# Fitting a nanobody to a proline-rich surface

How do you grip a protein surface made largely of prolines, alanines and exposed backbone? Such a site offers small nonpolar patches, peptide groups that take hydrogen bonds only from the proper direction, and a few charges. That is the problem posed by our target, a NUDIX domain-containing protein from Streptomyces.

Here is the target: MSGTDACPVDVTVLLQREDGRVLLVPRPGPLAPPTGVLRHGEPVTARALSEVRRQTGVGVDPGDLEFCHLVHRRTAGGRGRLAVVFTAQRWTGRPRPATVWADPARPPAARTPRTAALLAEFTAGALLSLQGWTVADGGEA

And here is our starting nanobody: QVQLQESGGGLVQAGGSLRLSCAASGSDISINIVTWYRQAPGKQREWVATMLPDGTPQYASSVEGRFTLSRDNAKNTVYLQMNSLKPEDTAVYYCNLYDEGVNYWGQGTQVTVSS

Predicted complex (target, then binder):
Amino acid sequence: MSGTDACPVDVTVLLQREDGRVLLVPRPGPLAPPTGVLRHGEPVTARALSEVRRQTGVGVDPGDLEFCHLVHRRTAGGRGRLAVVFTAQRWTGRPRPATVWADPARPPAARTPRTAALLAEFTAGALLSLQGWTVADGGEA
Amino acid sequence: QVQLQESGGGLVQAGGSLRLSCAASGSDISINIVTWYRQAPGKQREWVATMLPDGTPQYASSVEGRFTLSRDNAKNTVYLQMNSLKPEDTAVYYCNLYDEGVNYWGQGTQVTVSS
Repeated sequence: MSGTDACPVDVTVLLQREDGRVLLVPRPGPLAPPTGVLRHGEPVTARALSEVRRQTGVGVDPGDLEFCHLVHRRTAGGRGRLAVVFTAQRWTGRPRPATVWADPARPPAARTPRTAALLAEFTAGALLSLQGWTVADGGEA
Repeated sequence: QVQLQESGGGLVQAGGSLRLSCAASGSDISINIVTWYRQAPGKQREWVATMLPDGTPQYASSVEGRFTLSRDNAKNTVYLQMNSLKPEDTAVYYCNLYDEGVNYWGQGTQVTVSS
């Protein structure tokens, strides 16, 4: 067993329609963008494409996946996680019926707290966000 | 003008049941998201359950198996059937409707579960 306590990495994709709305999925509930955990031995973009297909039913061509945002979130117990956020504006197929197109500036109340923060940071055009870090931890004041 | 009216709250003994109603006007529940939240005194508002536009329900883990969403599109009303109620379910229950980028809220209905 490795003695290192590696930082877990989440991968999230914002599928964005021409009107600016983003696709939210019902799992885990309440609504959130498609998200998964990066596995060892795979590129971060492969995880992104796999989670989109699995959770929404649509396929994104690798060339249409764009980097958007990096989030460093402090979790319970003072540990951290990274989230790599991508966008895509083109895909094939239709999203599953239970998915919802939402205005990222005015998202539905039925969303995870993590989703609310992510969409606010996306709307603000953030490239890096520190969530839950204090000034003493080197976080944003 | 969108308006939401919650009803069906009351006092009930633990183990009992209540059915809450959220009647909407000015917006069609069958094509919009309807969500129940609750807020106990001194606590933050907590997500309870969501009716997605296609009729698929979602539930918070604390209520799954005990609460059931349904709707009557002809009456433009969403229902929350609450069974096996516990004292920790005591709260004001609020209905939310999300329509075209706007969240609408009702005034809430009190649910009190005595031990």

Every complex we discuss is modeled, and every binding outcome is predicted rather than measured. Numbering runs sequentially along each chain, without an antibody scheme. I'll always flag the target's residues; the others belong to the binder.

At the start, the binder's CDR2 loop lies against target P26, L31 and A98, while CDR3 follows the target's stretch from R106 to A109. Each step alters the best design so far, which we call the running best.

## Step 1: V102Q

The predicted outcome of V102Q is no real change in binding. This CDR3 valine only grazes target R106, and glutamine does the same. Elsewhere, T50 loses its packing against target A110. A neutral polar group apparently finds little to do here, so we keep the starting design.

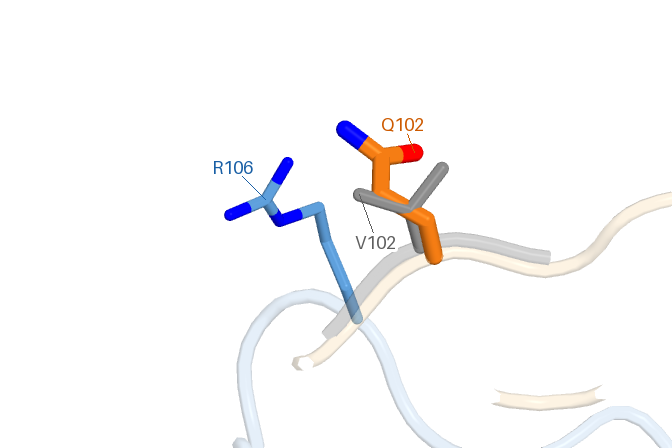
V102Q beside target R106, with the old side chain in gray, the new one in orange and the target in blue. These views use one predicted model apiece and draw its polar contacts as dashes; a bond that most other predictions lack is treated as absent in the text.

## Step 2: T50L+L52M+V102E

In terms of predicted binding, T50L+L52M+V102E makes the binder superior to the running best. In CDR2, methionine 52 keeps leucine's contacts with target L31 and A98 and reaches on to target T99 and V100. Position 50 trades packing against target A110 for glancing contact with that residue and target L31.

In CDR3, glutamate 102 forms a salt bridge with target R106, and Y98 gains contact with target A102. Broader packing and charge pairing are both plausible contributors, but we can't divide the credit. All three changes go forward.

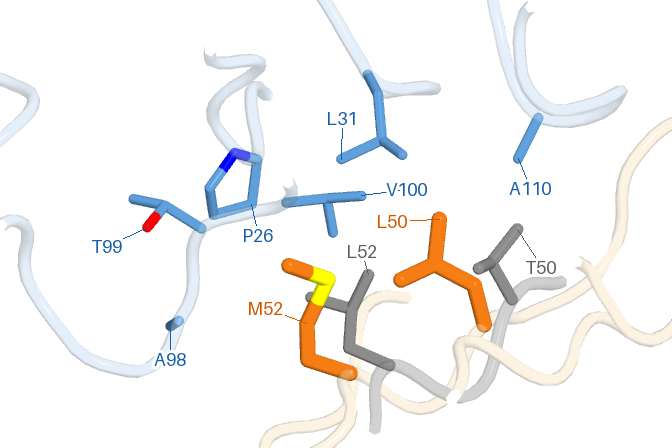
T50L+L52M with target P26, L31, A98, T99, V100 and A110.

## Step 3: E102D

Here's what E102D does to this binder: it leaves computed affinity about where it was. Aspartate is a methylene shorter than glutamate, yet it still pairs with target R106. Perhaps the long, flexible arginine makes up the distance. We stay with E102.

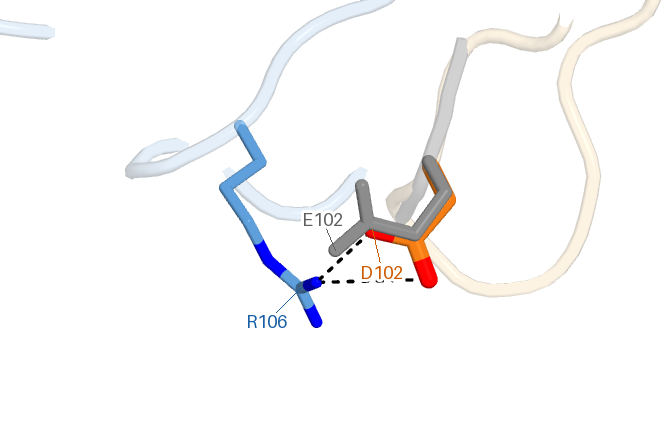
E102D beside target R106.

## Step 4: D54Y+E102L

Predicted binding after D54Y+E102L is far worse than that of the running best. In CDR2, D54 rests against target P97 and A98 and hydrogen-bonds to the latter's backbone. The variant can't be placed reliably on the target, so we have no new contacts to read. Tyrosine may crowd that loop, and leucine cannot keep the salt bridge to target R106. Either could matter, and we keep neither.

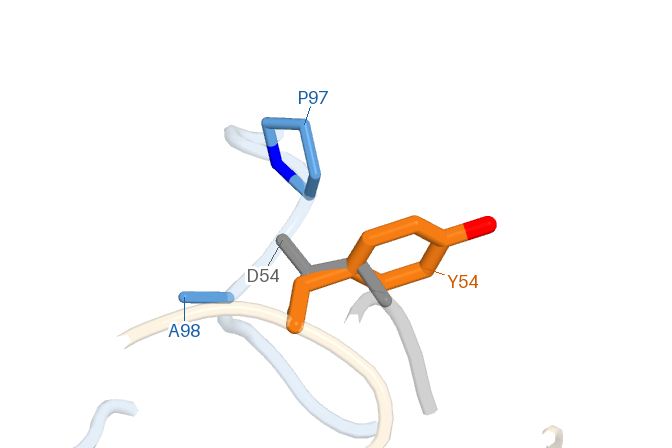
D54Y with target P97 and A98.

## Step 5: Y98L+E100S+G101W

In silico, the affinity of Y98L+E100S+G101W declines sharply relative to the running best. Consider what this part of CDR3 does beforehand. Y98 lies against target A102, R106, P107 and P108, and hydrogen-bonds to the backbone of target D103 and R106. E100 forms a salt bridge with target R21, while G101 skims the surface.

No dependable binding arrangement emerges for the variant. It removes an aromatic ring and a charge while inserting a bulky indole, so the cause remains unresolved. We drop all three.

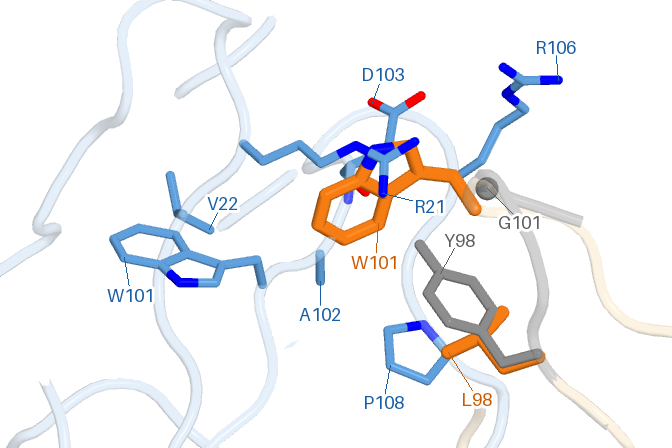
Y98L+G101W laid onto the earlier design's pose, near target R21, D103, R106 and P108.

## Step 6: G101S

The outcome of G101S is no real shift in modeled binding. Glycine lightly brushes target R21, D103 and R106, whereas serine settles against the latter two. There seems to be room for a small side chain, but closer contact need not bring a benefit. Glycine stays.

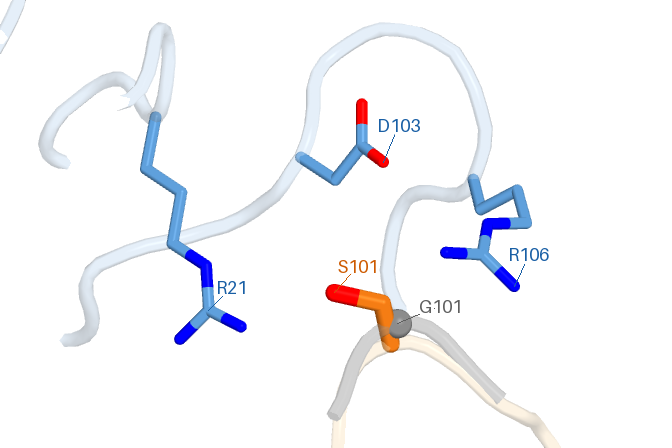
G101S with target R21, D103 and R106.

## Step 7: Y98F

Y98F is expected to make the binder far inferior to the running best. Phenylalanine keeps the ring and removes only the hydroxyl, yet the model no longer settles on a trustworthy complex. The natural inference is that tyrosine's hydrogen bonds to the backbone of target D103 and R106 anchor CDR3, and that ring packing alone can't replace them. We retain Y98.

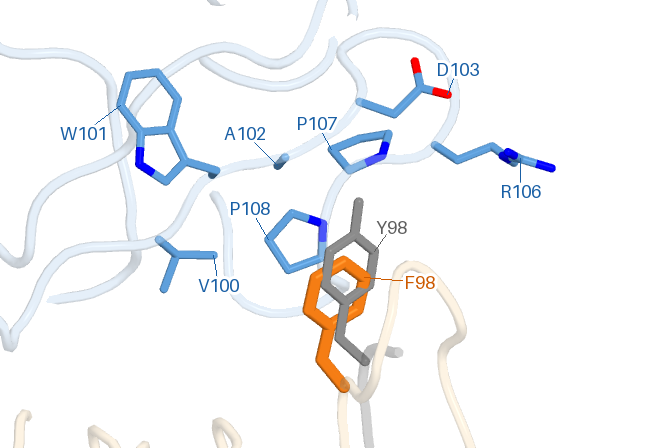
Y98F among target A102, D103, R106, P107 and P108.

## Step 8: L50R

Here's what L50R does: it greatly lowers predicted affinity. Leucine makes only light contact with target L31 and A110, and with arginine the binder's placement becomes uncertain. A long, charged side chain is probably hard to accommodate between those nonpolar neighbors. So light contact doesn't mean that anything will fit. L50 stays.

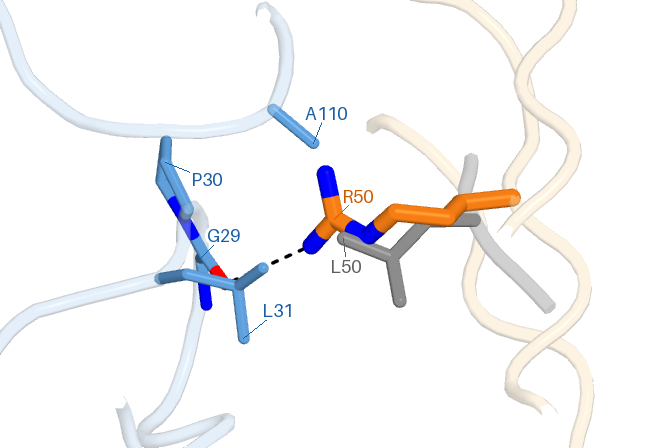
L50R with target G29, P30, L31 and A110.

## Step 9: M52F

Computed binding after M52F is better than that of the running best. Phenylalanine keeps methionine's contacts with target L31, A98, T99 and V100, and adds target P26, although D54 stops packing against target A98. A broad, rigid ring plausibly covers this patch more effectively, and aromatic rings often sit well against proline. We carry F52 forward.

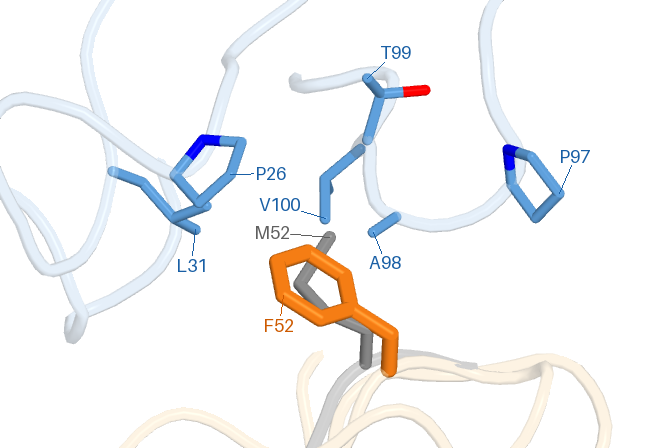
M52F with target P26, L31, A98, T99 and V100.

## Step 10: D54S+T56S

In silico, the affinity of D54S+T56S improves over the running best. Serine 54 rests against target P97, as aspartate does. Nearby in CDR2, position 56 goes from packing against target A98 to merely brushing it. These contacts don't explain the gain. Shedding a charge that is costly to strip of water might help, but that is conjecture. Both serines go forward.

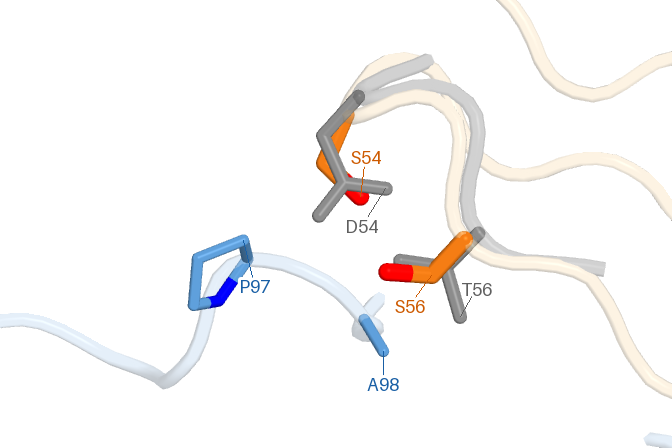
D54S+T56S beside target P97 and A98.

## Step 11: L50G+F52L+S56G

The predicted outcome of L50G+F52L+S56G is a large loss of binding. In the running best, L50 now lies against target P30 and L31, F52 covers its nonpolar patch, and S56 grazes target A98. The variant has no convincing docked position. Shrinking all three side chains probably hollows out the CDR2 surface, and the glycines may loosen the loop too. We keep none of them.

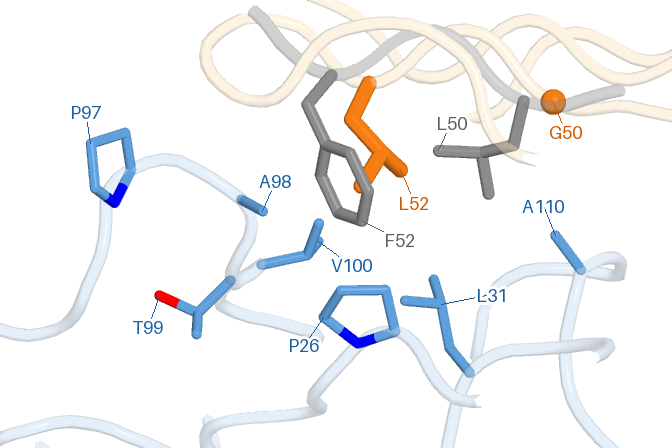
L50G+F52L with target P26, L31, A98, T99 and A110.

## Step 12: S54R+Y98K+N103V

As modeled, S54R+Y98K+N103V leaves the binder far inferior to the running best. Beforehand, S54 touches target P97, and N103 in CDR3 hydrogen-bonds to the backbone of target P107 and A109. The new complex is too uncertain to interpret, but valine's side chain can't make such bonds, and lysine gives up tyrosine's ring and hydroxyl. Given Y98F, losing the tyrosine could be enough, so we learn little about the other changes. The running best stands.

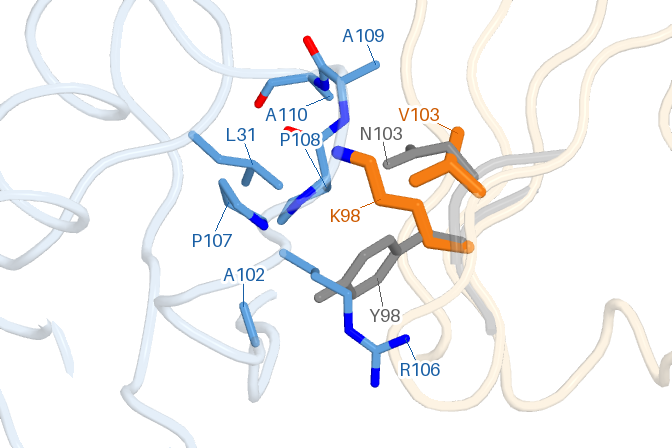
Y98K+N103V laid onto the earlier design's pose, near target A102 and R106 through A110.

## Step 13: Q58R

Here's what Q58R does to computed affinity: it lowers it steeply. This CDR2 glutamine lies against target P26 and P30 and hydrogen-bonds to the backbone of target R27 and P30. Arginine keeps only the contact with target P26, while T35 picks up target A110. The missing bonds need not be the cause: extra bulk and positive charge near target R27 could be unfavorable in themselves. We keep Q58.

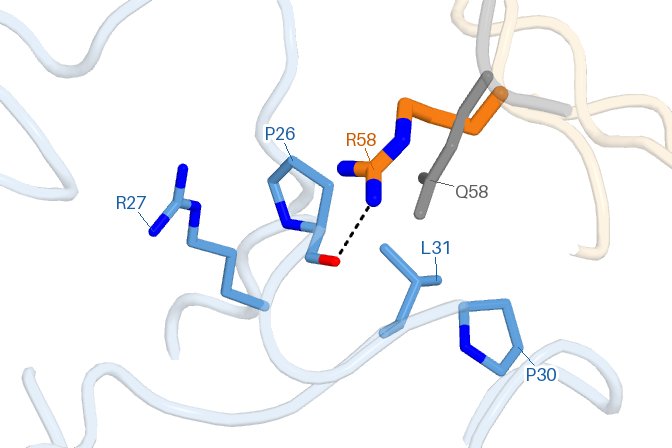
Q58R with target P26, R27, P30 and L31.

## Step 14: N96K

Binding after N96K is predicted to be much worse than that of the running best. N96, at the base of CDR3, hardly reaches target A109, so there is little direct contact to lose. Still, the lysine variant yields no reliable complex. Its length and charge may disturb the interface or the loop's shape, though the contacts can't tell us. N96 stays.

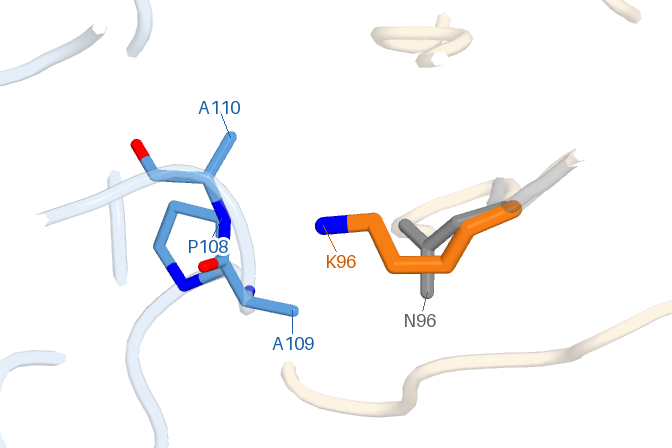
N96K laid onto the earlier design's pose, beside target P108, A109 and A110.

## Step 15: I33L

In silico, the I33L variant's affinity rises above that of the running best. In CDR1, isoleucine contacts target V100 and P108, and leucine keeps only the proline. But notice what happens in CDR2: P53 now meets target V100, S54 hydrogen-bonds to the backbone of target P97, and S56 settles against target A98.

Meanwhile, Q58 loses its backbone hydrogen bonds and its packing against target P30, so those appear dispensable. Moving a methyl branch may let the whole interface seat itself better. L33 goes forward.

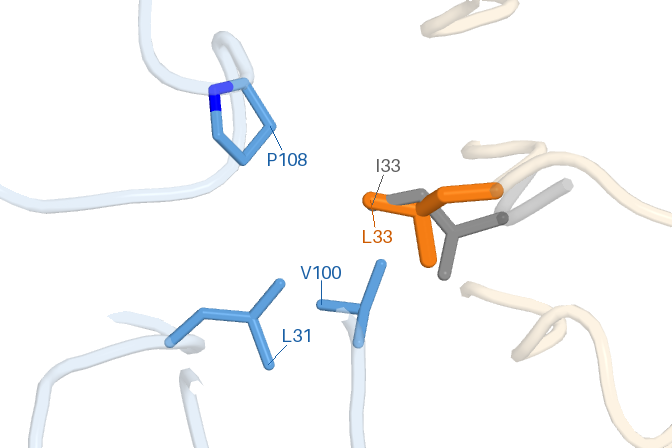
I33L with target L31, V100 and P108.

## Step 16: S54Q+S56T

The computed outcome of S54Q+S56T is a loss of binding. Position 54 gives up its packing and hydrogen bond with target P97 for a backbone-to-backbone bond with target A98. Threonine 56 only skims that alanine, and P53 comes away from target V100. The larger side chains may nudge CDR2 out of place. We keep both serines.

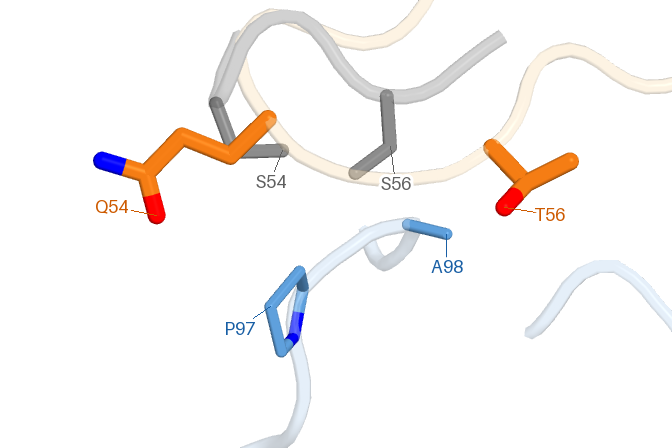
S54Q+S56T beside target P97 and A98.

## Step 17: S54Q

In terms of predicted binding, S54Q alone makes the binder inferior to the running best. Glutamine still rests against target P97, but serine's hydrogen bond gives way to a main-chain bond with target A98. Although W47 gains target G29, L50 loses target P30, P53 loses target V100, and S56 loses target A98.

So a decline doesn't require S56T. Serine's small size probably lets its neighbors fit closely, and we retain it.

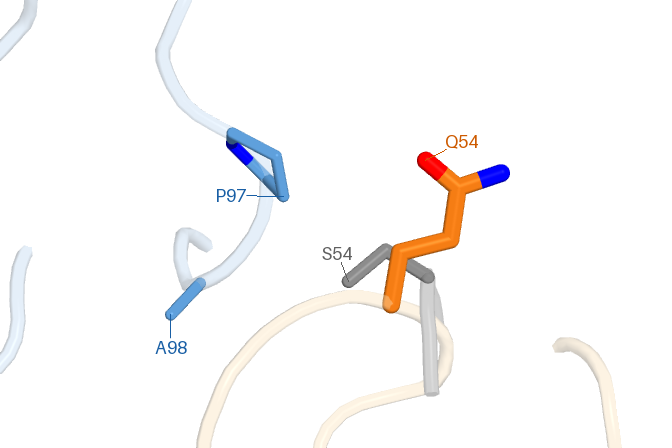
S54Q beside target P97 and A98.

## Step 18: F52Y

Here's what F52Y does: it keeps predicted affinity roughly unchanged. Tyrosine holds on to target L31, A98, T99 and V100, but no longer packs against target P26. Compare position 98, where the hydroxyl seems essential; here the ring apparently does the work. We stay with F52.

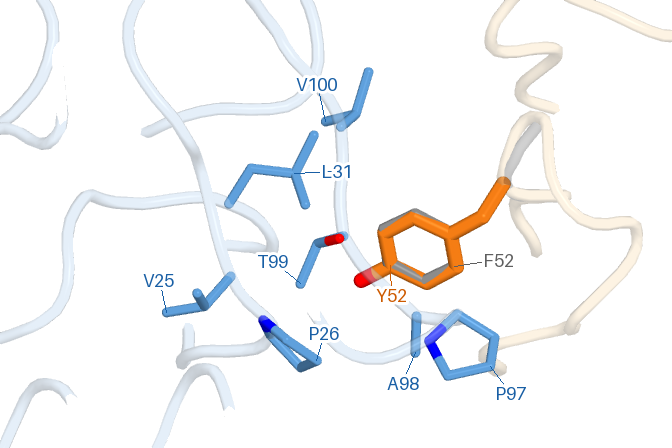
F52Y with target P26, L31, A98, T99 and V100.

## The resulting design: I33L+T50L+L52F+D54S+T56S+V102E

Our overall best is predicted to bind far better than the starting nanobody, and its interface is modeled with confidence.

Here is its sequence: QVQLQESGGGLVQAGGSLRLSCAASGSDISINLVTWYRQAPGKQREWVALMFPSGSPQYASSVEGRFTLSRDNAKNTVYLQMNSLKPEDTAVYYCNLYDEGENYWGQGTQVTVSS

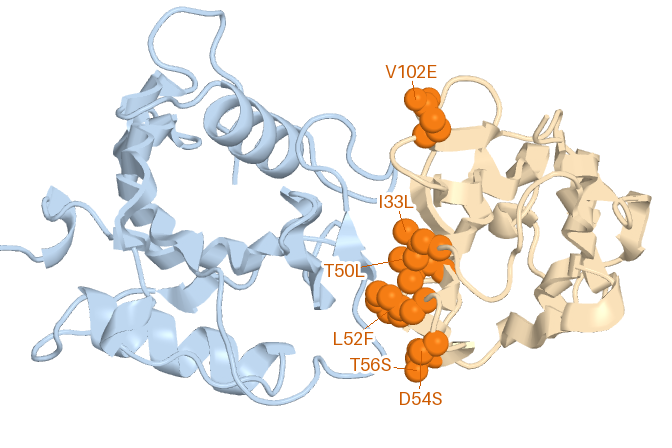
The whole final complex, with the target in pale blue, the binder in pale orange and the side chains that differ from the start as orange spheres.

## What does this target want?

First, the predictions favor hydrogen bonds to the target's backbone. The clearest case is tyrosine 98, hydroxyl included. N103 and framework Y37 bond to the same target loop, while W47 and W105 add packing, though none of those four is tested alone.

Second, they favor fitted nonpolar surfaces: an aromatic ring at 52 and leucine at 33. Leucine also suits position 50, although it arrives with other changes. Beside target P97 and A98, they favor small polar residues, with firmer evidence for serine at 54 than at 56.

Third, the favored designs set acids opposite the target's arginines: E100 faces target R21, and either glutamate or aspartate at 102 faces target R106.

As for what to avoid, the predictions argue against arginine at 50 or 58, lysine at 96, glutamine at 54, paring down 50, 52 and 56 together, and replacing Y98.